Interviewer: An aspartate sits on a strand amid the arginines and lysines of this site on the ribonuclease P protein component from Chromatiales.

The target sequence is: MVLYRPNDLDRPRLGLAIAKKCARRAVERNRLKRLARESFRRAYYRLPAVDIVVLCAQGAPQESNQRLFDVLERAWAHIGTSSCVES

The starting 68-residue minibinder is: QFSLSDAKLYILVFKRSIFEAAKAFAGEEVDDDDFDIEFEDDEELEEFVDFLIEYAGGNDVEVIELEQ

A model of the two together, with the target as the first chain:
């Protein structure tokens, strides 16, 4: 098959997957999506070339914008460091 | 089997290209580099995640559970 191929990912990509049970109101789902996209945009150049999927778990809509943003920023930092060879 | 058990965000990091497979599984057209998929319930979302992890191979995925 493909033993050696250029990575089609030359940059990070973001996907969002939300169960409506997690956030029953569309406004809440759109809020979570907006926060995730904004956070990703800010972290873009720090991230490795990987495909990232953000899932909404129960309880996430109850968190403040700042709390969600802080949690996402820590995740980006983790991803940026755990993809290094020095782990 | 992946399971949504806690009230927080999950981040899946795939070390290979999976978005095209994700869109195909969900029946979405491939028209952008990203996706935004909504499922009716947790079980459908978990099936989607199980598919992606199996497609990528377990060694090429990291699951980050975001704690408070």
């Amino acid at each position: 098959m493909v033993l050696y191929r250029p990575n089609d990912l030359d940059r990070p990509r973001l996907g969002l997957a939300i169960a409506k049970k997690c956030a029953r109101r569309a406004v809440e789902r759109n809020r979570l999506k907006r926060l995730a996209r904004e956070s990703f945009r800010r972290a873009y150049y720090r991230l490795p070339a990987v495909d990232i999927v953000v899932l909404c778990a129960q309880g996430a809509p109850q968190e403040s914008n700042q709390r969600l943003f802080d949690v996402l920023e820590r995740a980006w930092a983790h991803i940026g460091t755990s993809s290094c060879v020095e782990s | 089997q992946f399971s949504l058990s806690d009230a927080k965000l999950y981040i899946l990091v795939f070390k290979r290209s999976i978005f095209e497979a994700a869109k195909a599984f969900a029946g979405e057209e491939v028209d952008d580099d990203d996706f935004d998929i909504e499922f009716e319930d947790d079980e459908e979302l978990e099936e989607f995640v199980d598919f992606l992890i199996e497609y990528a191979g377990g060694n090429d995925v990291e699951v980050i559970e975001l704690e408070q």

How do they meet?

Designer: Every structure and binding effect here is predicted by computation, not measured at the bench. The binder's first strand pairs with the target backbone from that aspartate, Asp51, to Ala57. Its second strand pairs with target Leu16 to Lys20, and its third lies against a target helix.

Interviewer: Assuming L9A/L52R were built, would it beat the starting design, our baseline?

Designer: Probably not; it is predicted to fall far short, with no reliable bound arrangement. Binder Leu9 normally rests against target Ala60 and Leu72, while binder Leu52 grazes target Val53. Either shrinking the first or charging the second could be responsible.

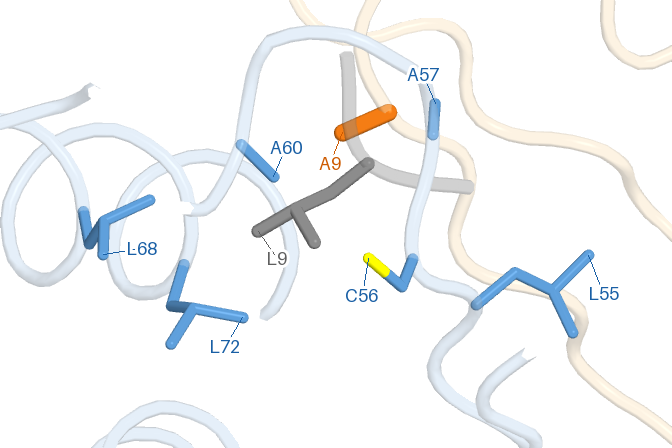
L9A near target Ala60, Leu68 and Leu72, with the old side chain gray, the new one orange and target residues blue. Only one of the repeated predictions is pictured each time, with dashes for its possible hydrogen bonds; the description keeps to bonds found in a majority of the models.

Interviewer: Does E40D/L66P disrupt association with the target?

Designer: No, predicted association is about the same, and the baseline stays. Binder Asp40 keeps the salt bridge to target Lys20. Binder Pro66 touches target Val71 but loses Ala75, and some first-strand packing goes, at no evident net cost.

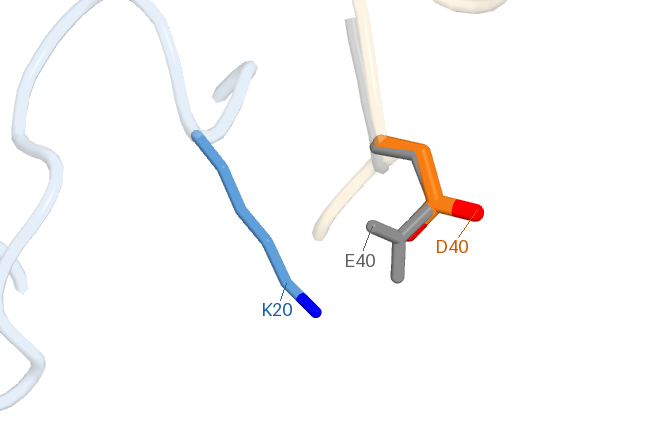
E40D beside target Lys20.

Interviewer: Does I37F/E40Q bind more tightly or more loosely than the baseline?

Designer: Neither; it is expected to bind about as well, and isn't kept. Binder residue 37 bonds to target Leu16 and Ile18 through its backbone, which phenylalanine preserves. Binder Gln40 loses the salt bridge to target Lys20, suggesting that bridge is dispensable here.

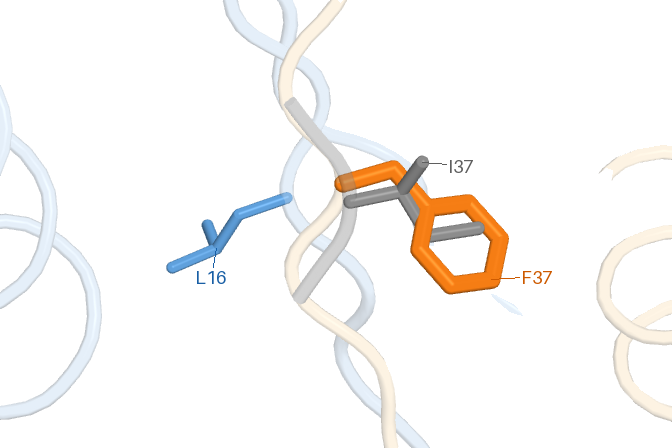
I37F beside target Leu16.

Interviewer: Is binding impaired by K8M/E38D?

Designer: Not at all; predicted binding is enhanced, and this mutant becomes the baseline. Binder Met8 keeps the first-strand backbone bond to target Ala57 and adds packing against Ala60, Glu63, Arg67, Leu68 and Val71. Binder Asp38 packs less but retains salt bridges to target Arg29 and Lys33. A flexible, uncharged methionine plausibly suits that helical surface better than lysine, though neither edit is tested alone.

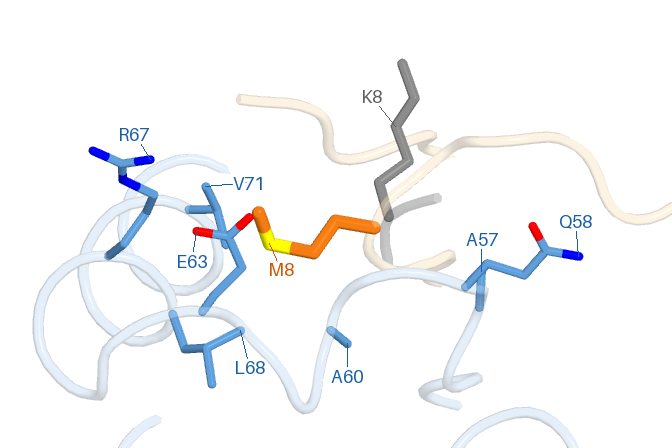
K8M among target Ala60, Glu63, Arg67, Leu68 and Val71.

Interviewer: If E62Q/E67R were built, would it beat this baseline?

Designer: Probably not; they are predicted to be even, so it is set aside. Binder Gln62 still hydrogen-bonds to target His78, which apparently needs no charged partner. Binder residue 67 goes from brushing target Val71 and Arg74 to having no lasting contact.

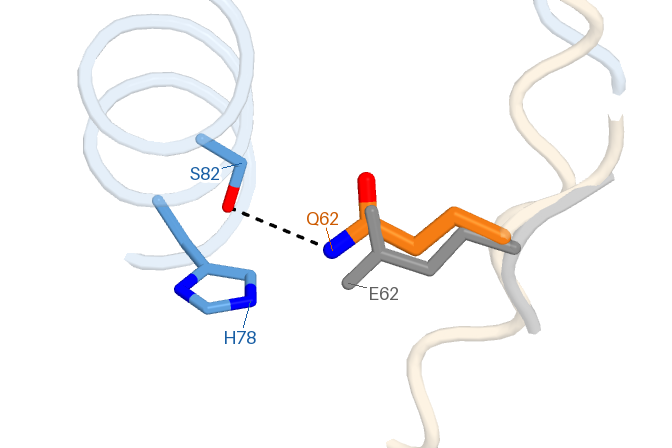
E62Q near target His78 and Ser82.

Interviewer: Does I18Y/I64L disrupt association?

Designer: Yes, severely, in the prediction. In the binder loop, Tyr18 keeps its backbone bond to target Asp51 but loses isoleucine's packing there. Binder Leu64 still meets target His78 and Ile79. The loop is the more visible suspect, but either edit could contribute.

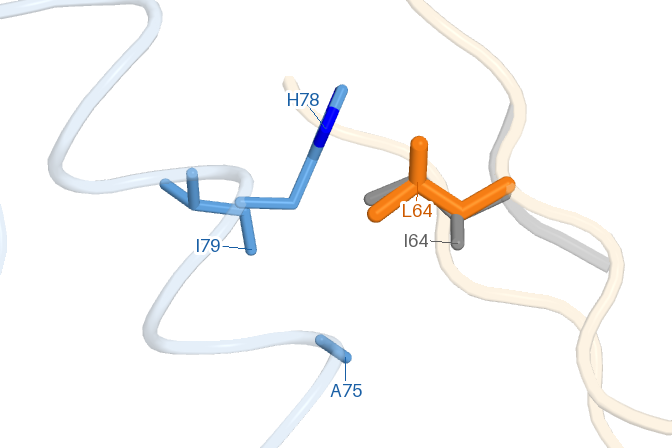
I64L near target Ala75, His78 and Ile79.

Interviewer: Is F14H/D36M a tighter or looser binder than the baseline?

Designer: Far looser, as modelled. Binder His14 keeps the backbone pairing but loses phenylalanine's packing against target Asp51 and Val53. Binder Met36 touches target Leu16, Lys33 and Arg37, but cannot form aspartate's salt bridges to the latter two. A new bridge from binder Asp34 to target Arg37 apparently doesn't compensate.

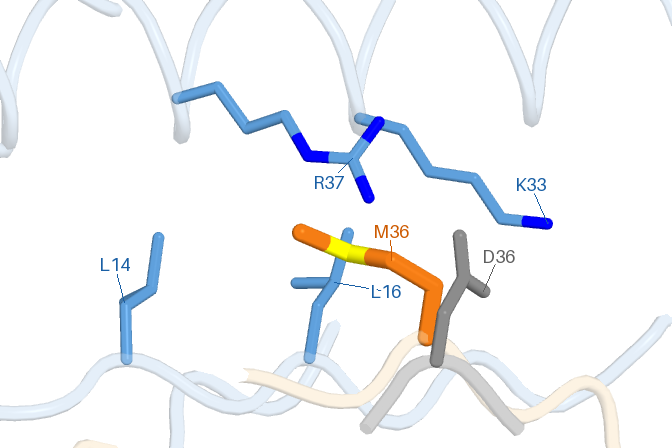
D36M near target Leu16, Lys33 and Arg37.

Interviewer: Is binding impaired by A7L/S17Y?

Designer: Yes, predicted binding is badly impaired. Binder residue 7 only skims the target either way. Binder Tyr17 trades serine's hydrogen bond to target Arg13 for contact with target Leu9, suggesting that this loop position needs a compact polar group.

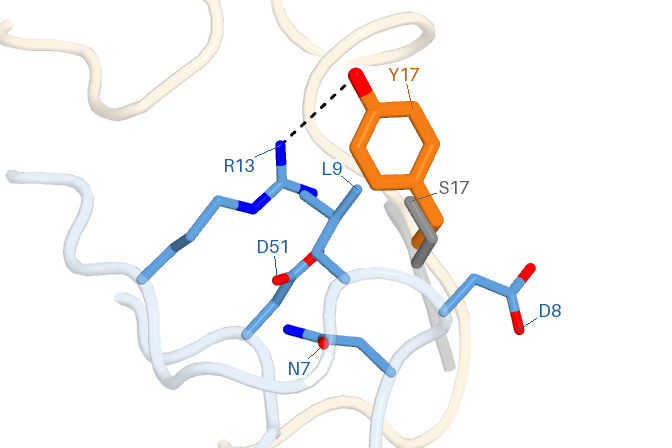
S17Y near target Asn7, Leu9 and Arg13.

Interviewer: Would F19L/E40D, once built, outdo the baseline?

Designer: Probably not; it is computed to fall short. Phe19, in the binder's first helix, covers target Arg13, Leu14, Gly15, Asp51 and Ile52, whereas leucine reaches only Arg13 and Asp51. Binder Asp40 keeps its salt bridge, so losing the broad ring is the likelier cause.

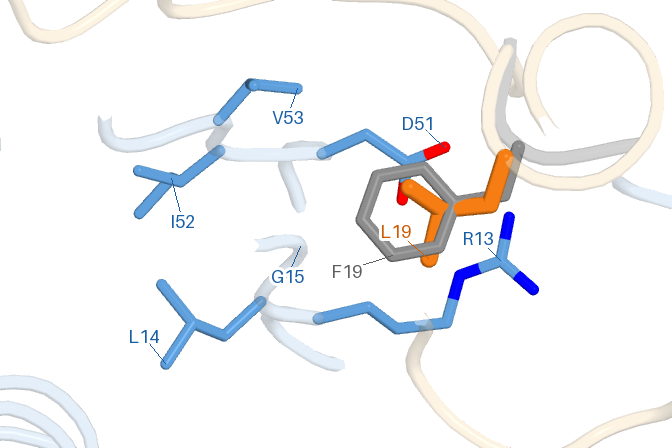
F19L near target Arg13, Leu14, Gly15, Asp51 and Ile52.

Interviewer: Does F14I/I37L disrupt the association?

Designer: Yes, modelled association is heavily disrupted. Both positions keep their backbone bonds, but binder Ile14 no longer rests on target Asp51 and Val53, and binder Ile18 also loses its packing against that aspartate. Hydrophobicity alone seems not to replace a flat ring, though I37L may share the blame.

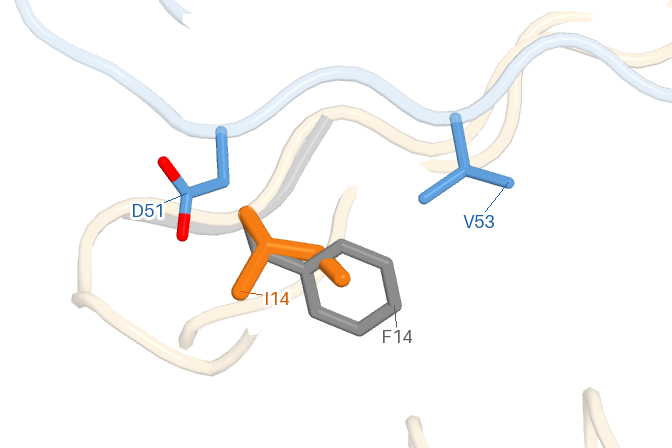
F14I beside target Asp51 and Val53.

Interviewer: Does R16P/F35Y hold the target more tightly or more loosely?

Designer: Much more loosely, by prediction. Binder Tyr35 stays over target Gly15 but loses packing with Leu16 and Val53, perhaps because its hydroxyl suits that nonpolar patch poorly. Binder residue 16 makes little contact either way, although proline could strain its loop.

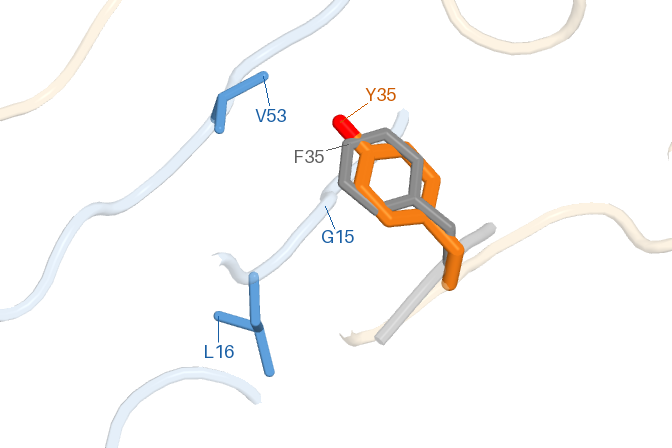
F35Y near target Gly15, Leu16 and Val53.

Interviewer: Is binding impaired by F19A/N59E?

Designer: Yes, it is expected to be impaired. Binder Ala19 scarcely reaches target Arg13 and Asp51, vacating the ring's patch, and binder Glu20 loses its salt bridge to that arginine. Binder residue 59 has no stable contact before or after, which again points toward the ring.

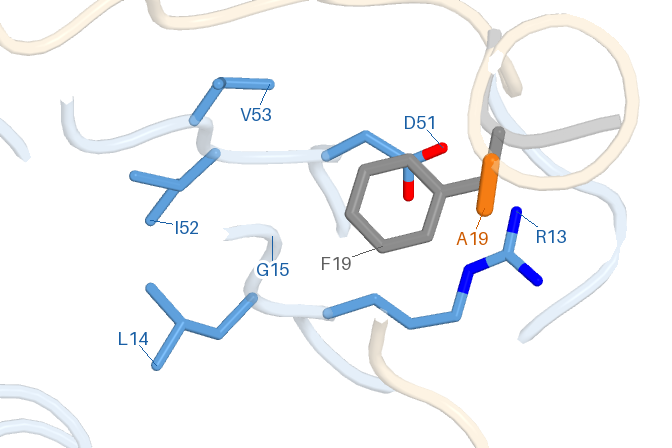
F19A near target Arg13, Gly15 and Asp51.

Interviewer: Assuming L12M/Q68Y were made, would it surpass the baseline?

Designer: Probably not; its predicted binding is weaker. Binder Met12 keeps leucine's contacts with target Val53 and Leu55, and binder Tyr68 adds target Glu63 to its Arg67 contact. Despite gains nearby, binder Met8 loses its backbone bond to target Ala57 and binder Leu9 leaves target Leu72, so the first strand may sit less well.

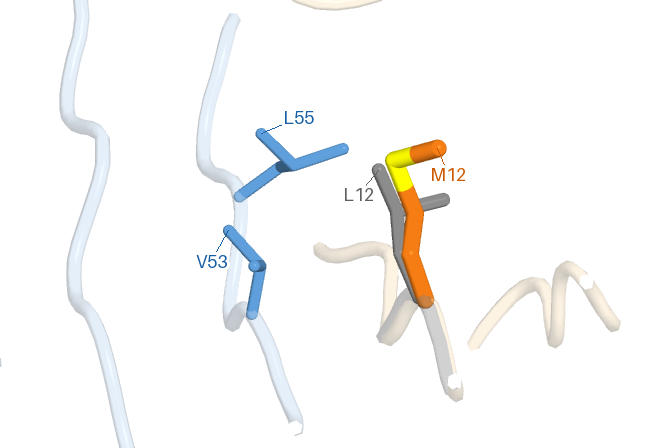
L12M beside target Val53 and Leu55.

Interviewer: Does F2M/L12M disrupt association?

Designer: Yes, computed association is disrupted. Binder Met2 gives up phenylalanine's contact with target Leu55, while binder Met12 again keeps its partners. Both mutants containing L12M fall behind, which casts suspicion on it without isolating it.

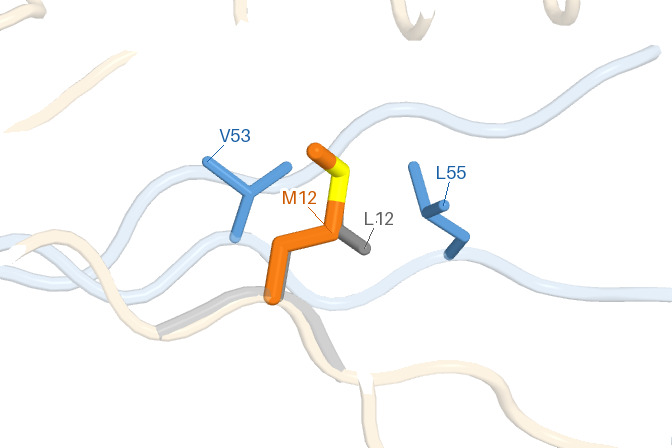
L12M with target Val53 and Leu55.

Interviewer: Does R16K/S17N bind more tightly or more loosely than the baseline?

Designer: More tightly, according to the prediction, and it becomes the baseline. Binder Asn17 keeps the hydrogen bond to target Arg13, and also nestles against target Asn7 and bonds to its backbone. An amide can both donate and accept hydrogen bonds, which suits this bridging role. Binder Lys16, like the arginine, makes only glancing contact, so asparagine is the likelier contributor, though unproven.

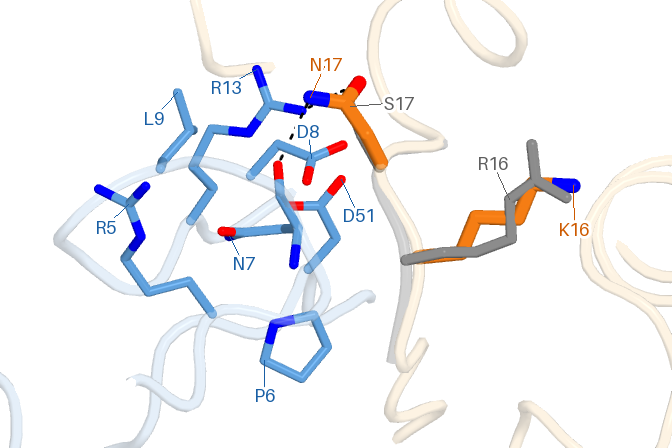
S17N and R16K near target Pro6, Asn7, Arg13 and Asp51.

Interviewer: Is binding impaired by N17Q/D34L?

Designer: Yes, modelled binding is greatly impaired. Binder Gln17 still touches target Asn7 but loses the hydrogen bonds to it and to Arg13, as if the extra carbon overshoots. Binder Leu34 gains packing with target Leu14 and Arg37, but removes a negative charge beside a basic surface, which might also hurt.

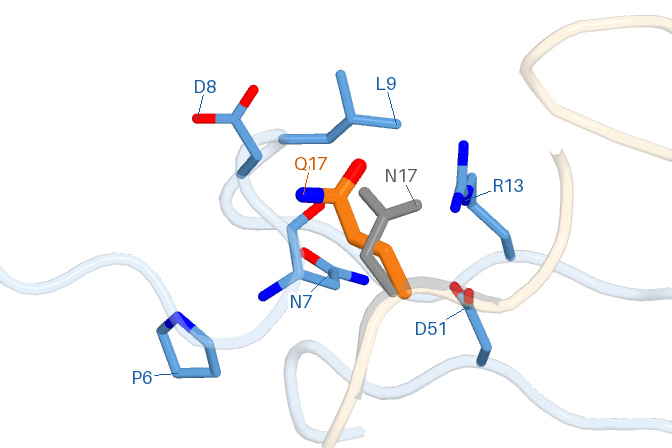
N17Q near target Asn7 and Arg13.

Interviewer: If E40D/L66P were built on this baseline, would it come out ahead?

Designer: Probably not; here it is predicted to fall short. Binder Pro66 again loses target Ala75, but this time binder Asp40 also loses the salt bridge to target Lys20. Since I37F/E40Q tolerates losing that bridge, the contacts don't fully explain the difference.

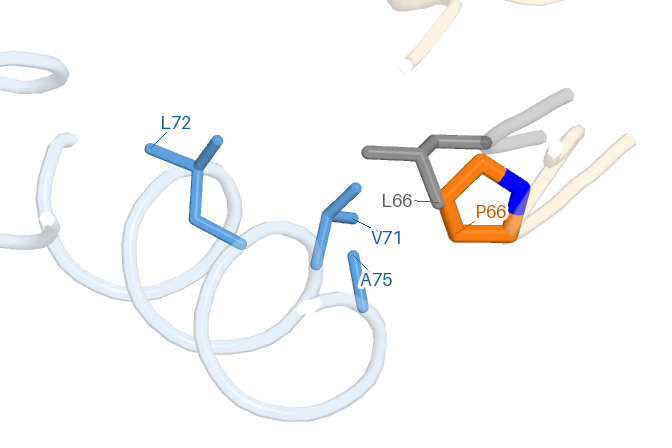
L66P near target Val71, Leu72 and Ala75.

Interviewer: Does L66P/E67D disrupt association?

Designer: No, predicted association is essentially unaffected, and the baseline stands. Binder Pro66 now retains target Val71 and Ala75 and adds a backbone hydrogen bond to Arg74. Binder Asp67 exchanges a backbone bond to target Arg67 for contact with Val71. The gains and losses seem to balance.

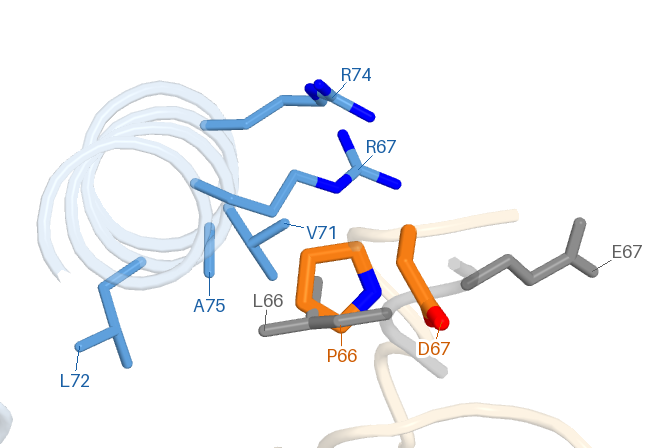
L66P and E67D near target Arg67, Val71, Arg74 and Ala75.

Interviewer: Is F14L/F35I tighter or looser than the baseline?

Designer: It is expected to be far looser. The backbone pairing survives, but binder Leu14 loses packing with target Asp51 and Val53, and binder Ile35 with target Leu16 and Val53. Binder Asn17 also lets go of target Asn7. Aliphatic side chains apparently cannot cover what the rings do.

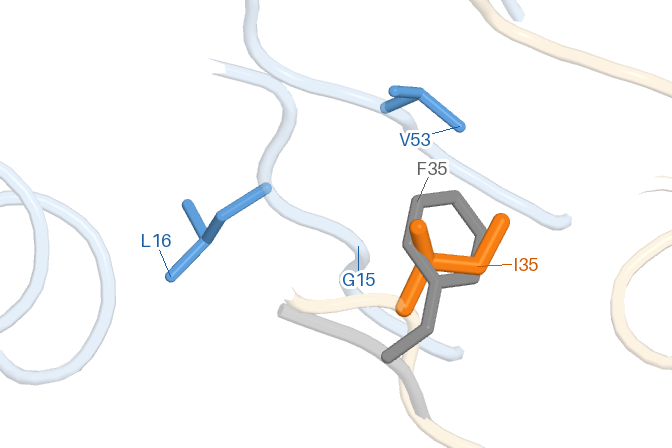
F35I near target Gly15, Leu16 and Val53.

Interviewer: Which design is best overall?

Designer: The one carrying K8M/R16K/S17N/E38D, which is predicted to bind far better than the start, with a confidently modelled interface.

Its sequence is: QFSLSDAMLYILVFKKNIFEAAKAFAGEEVDDDDFDIDFEDDEELEEFVDFLIEYAGGNDVEVIELEQ

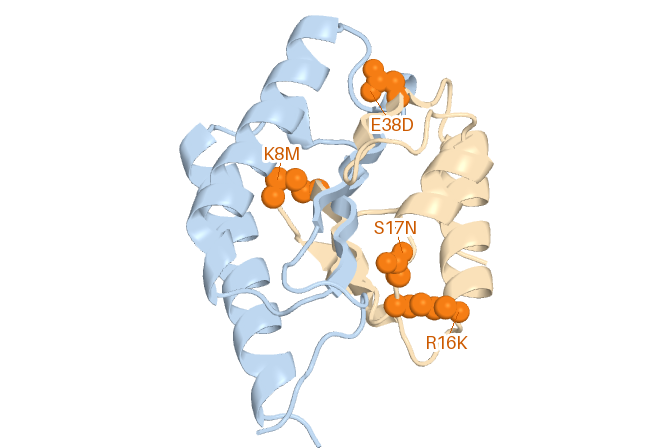
The whole final complex, with the target pale blue, the binder pale orange and side chains that differ from the start as orange spheres.

Interviewer: What does this target want from a binder?

Designer: The predictions favor backbone pairing along both target strands, backed by phenylalanines at binder positions 14, 19 and 35 over target Gly15, Asp51 and Val53. On the binder's first strand, they favor methionine at 8 and leucines at 9 and 12. In the following loop, they favor isoleucine at 18 and asparagine at 17, sized to link target Asn7 and Arg13. Acidic side chains at binder 36 and 38 complement target Arg29, Lys33 and Arg37, while binder 62 and 67 look more forgiving.

Because the edits come in pairs, each preference is an inference. Still, the predictions argue against replacing those phenylalanines with smaller or more polar side chains, lengthening binder residue 17 beyond asparagine, or trading hydrogen bonds and salt bridges for hydrophobic bulk.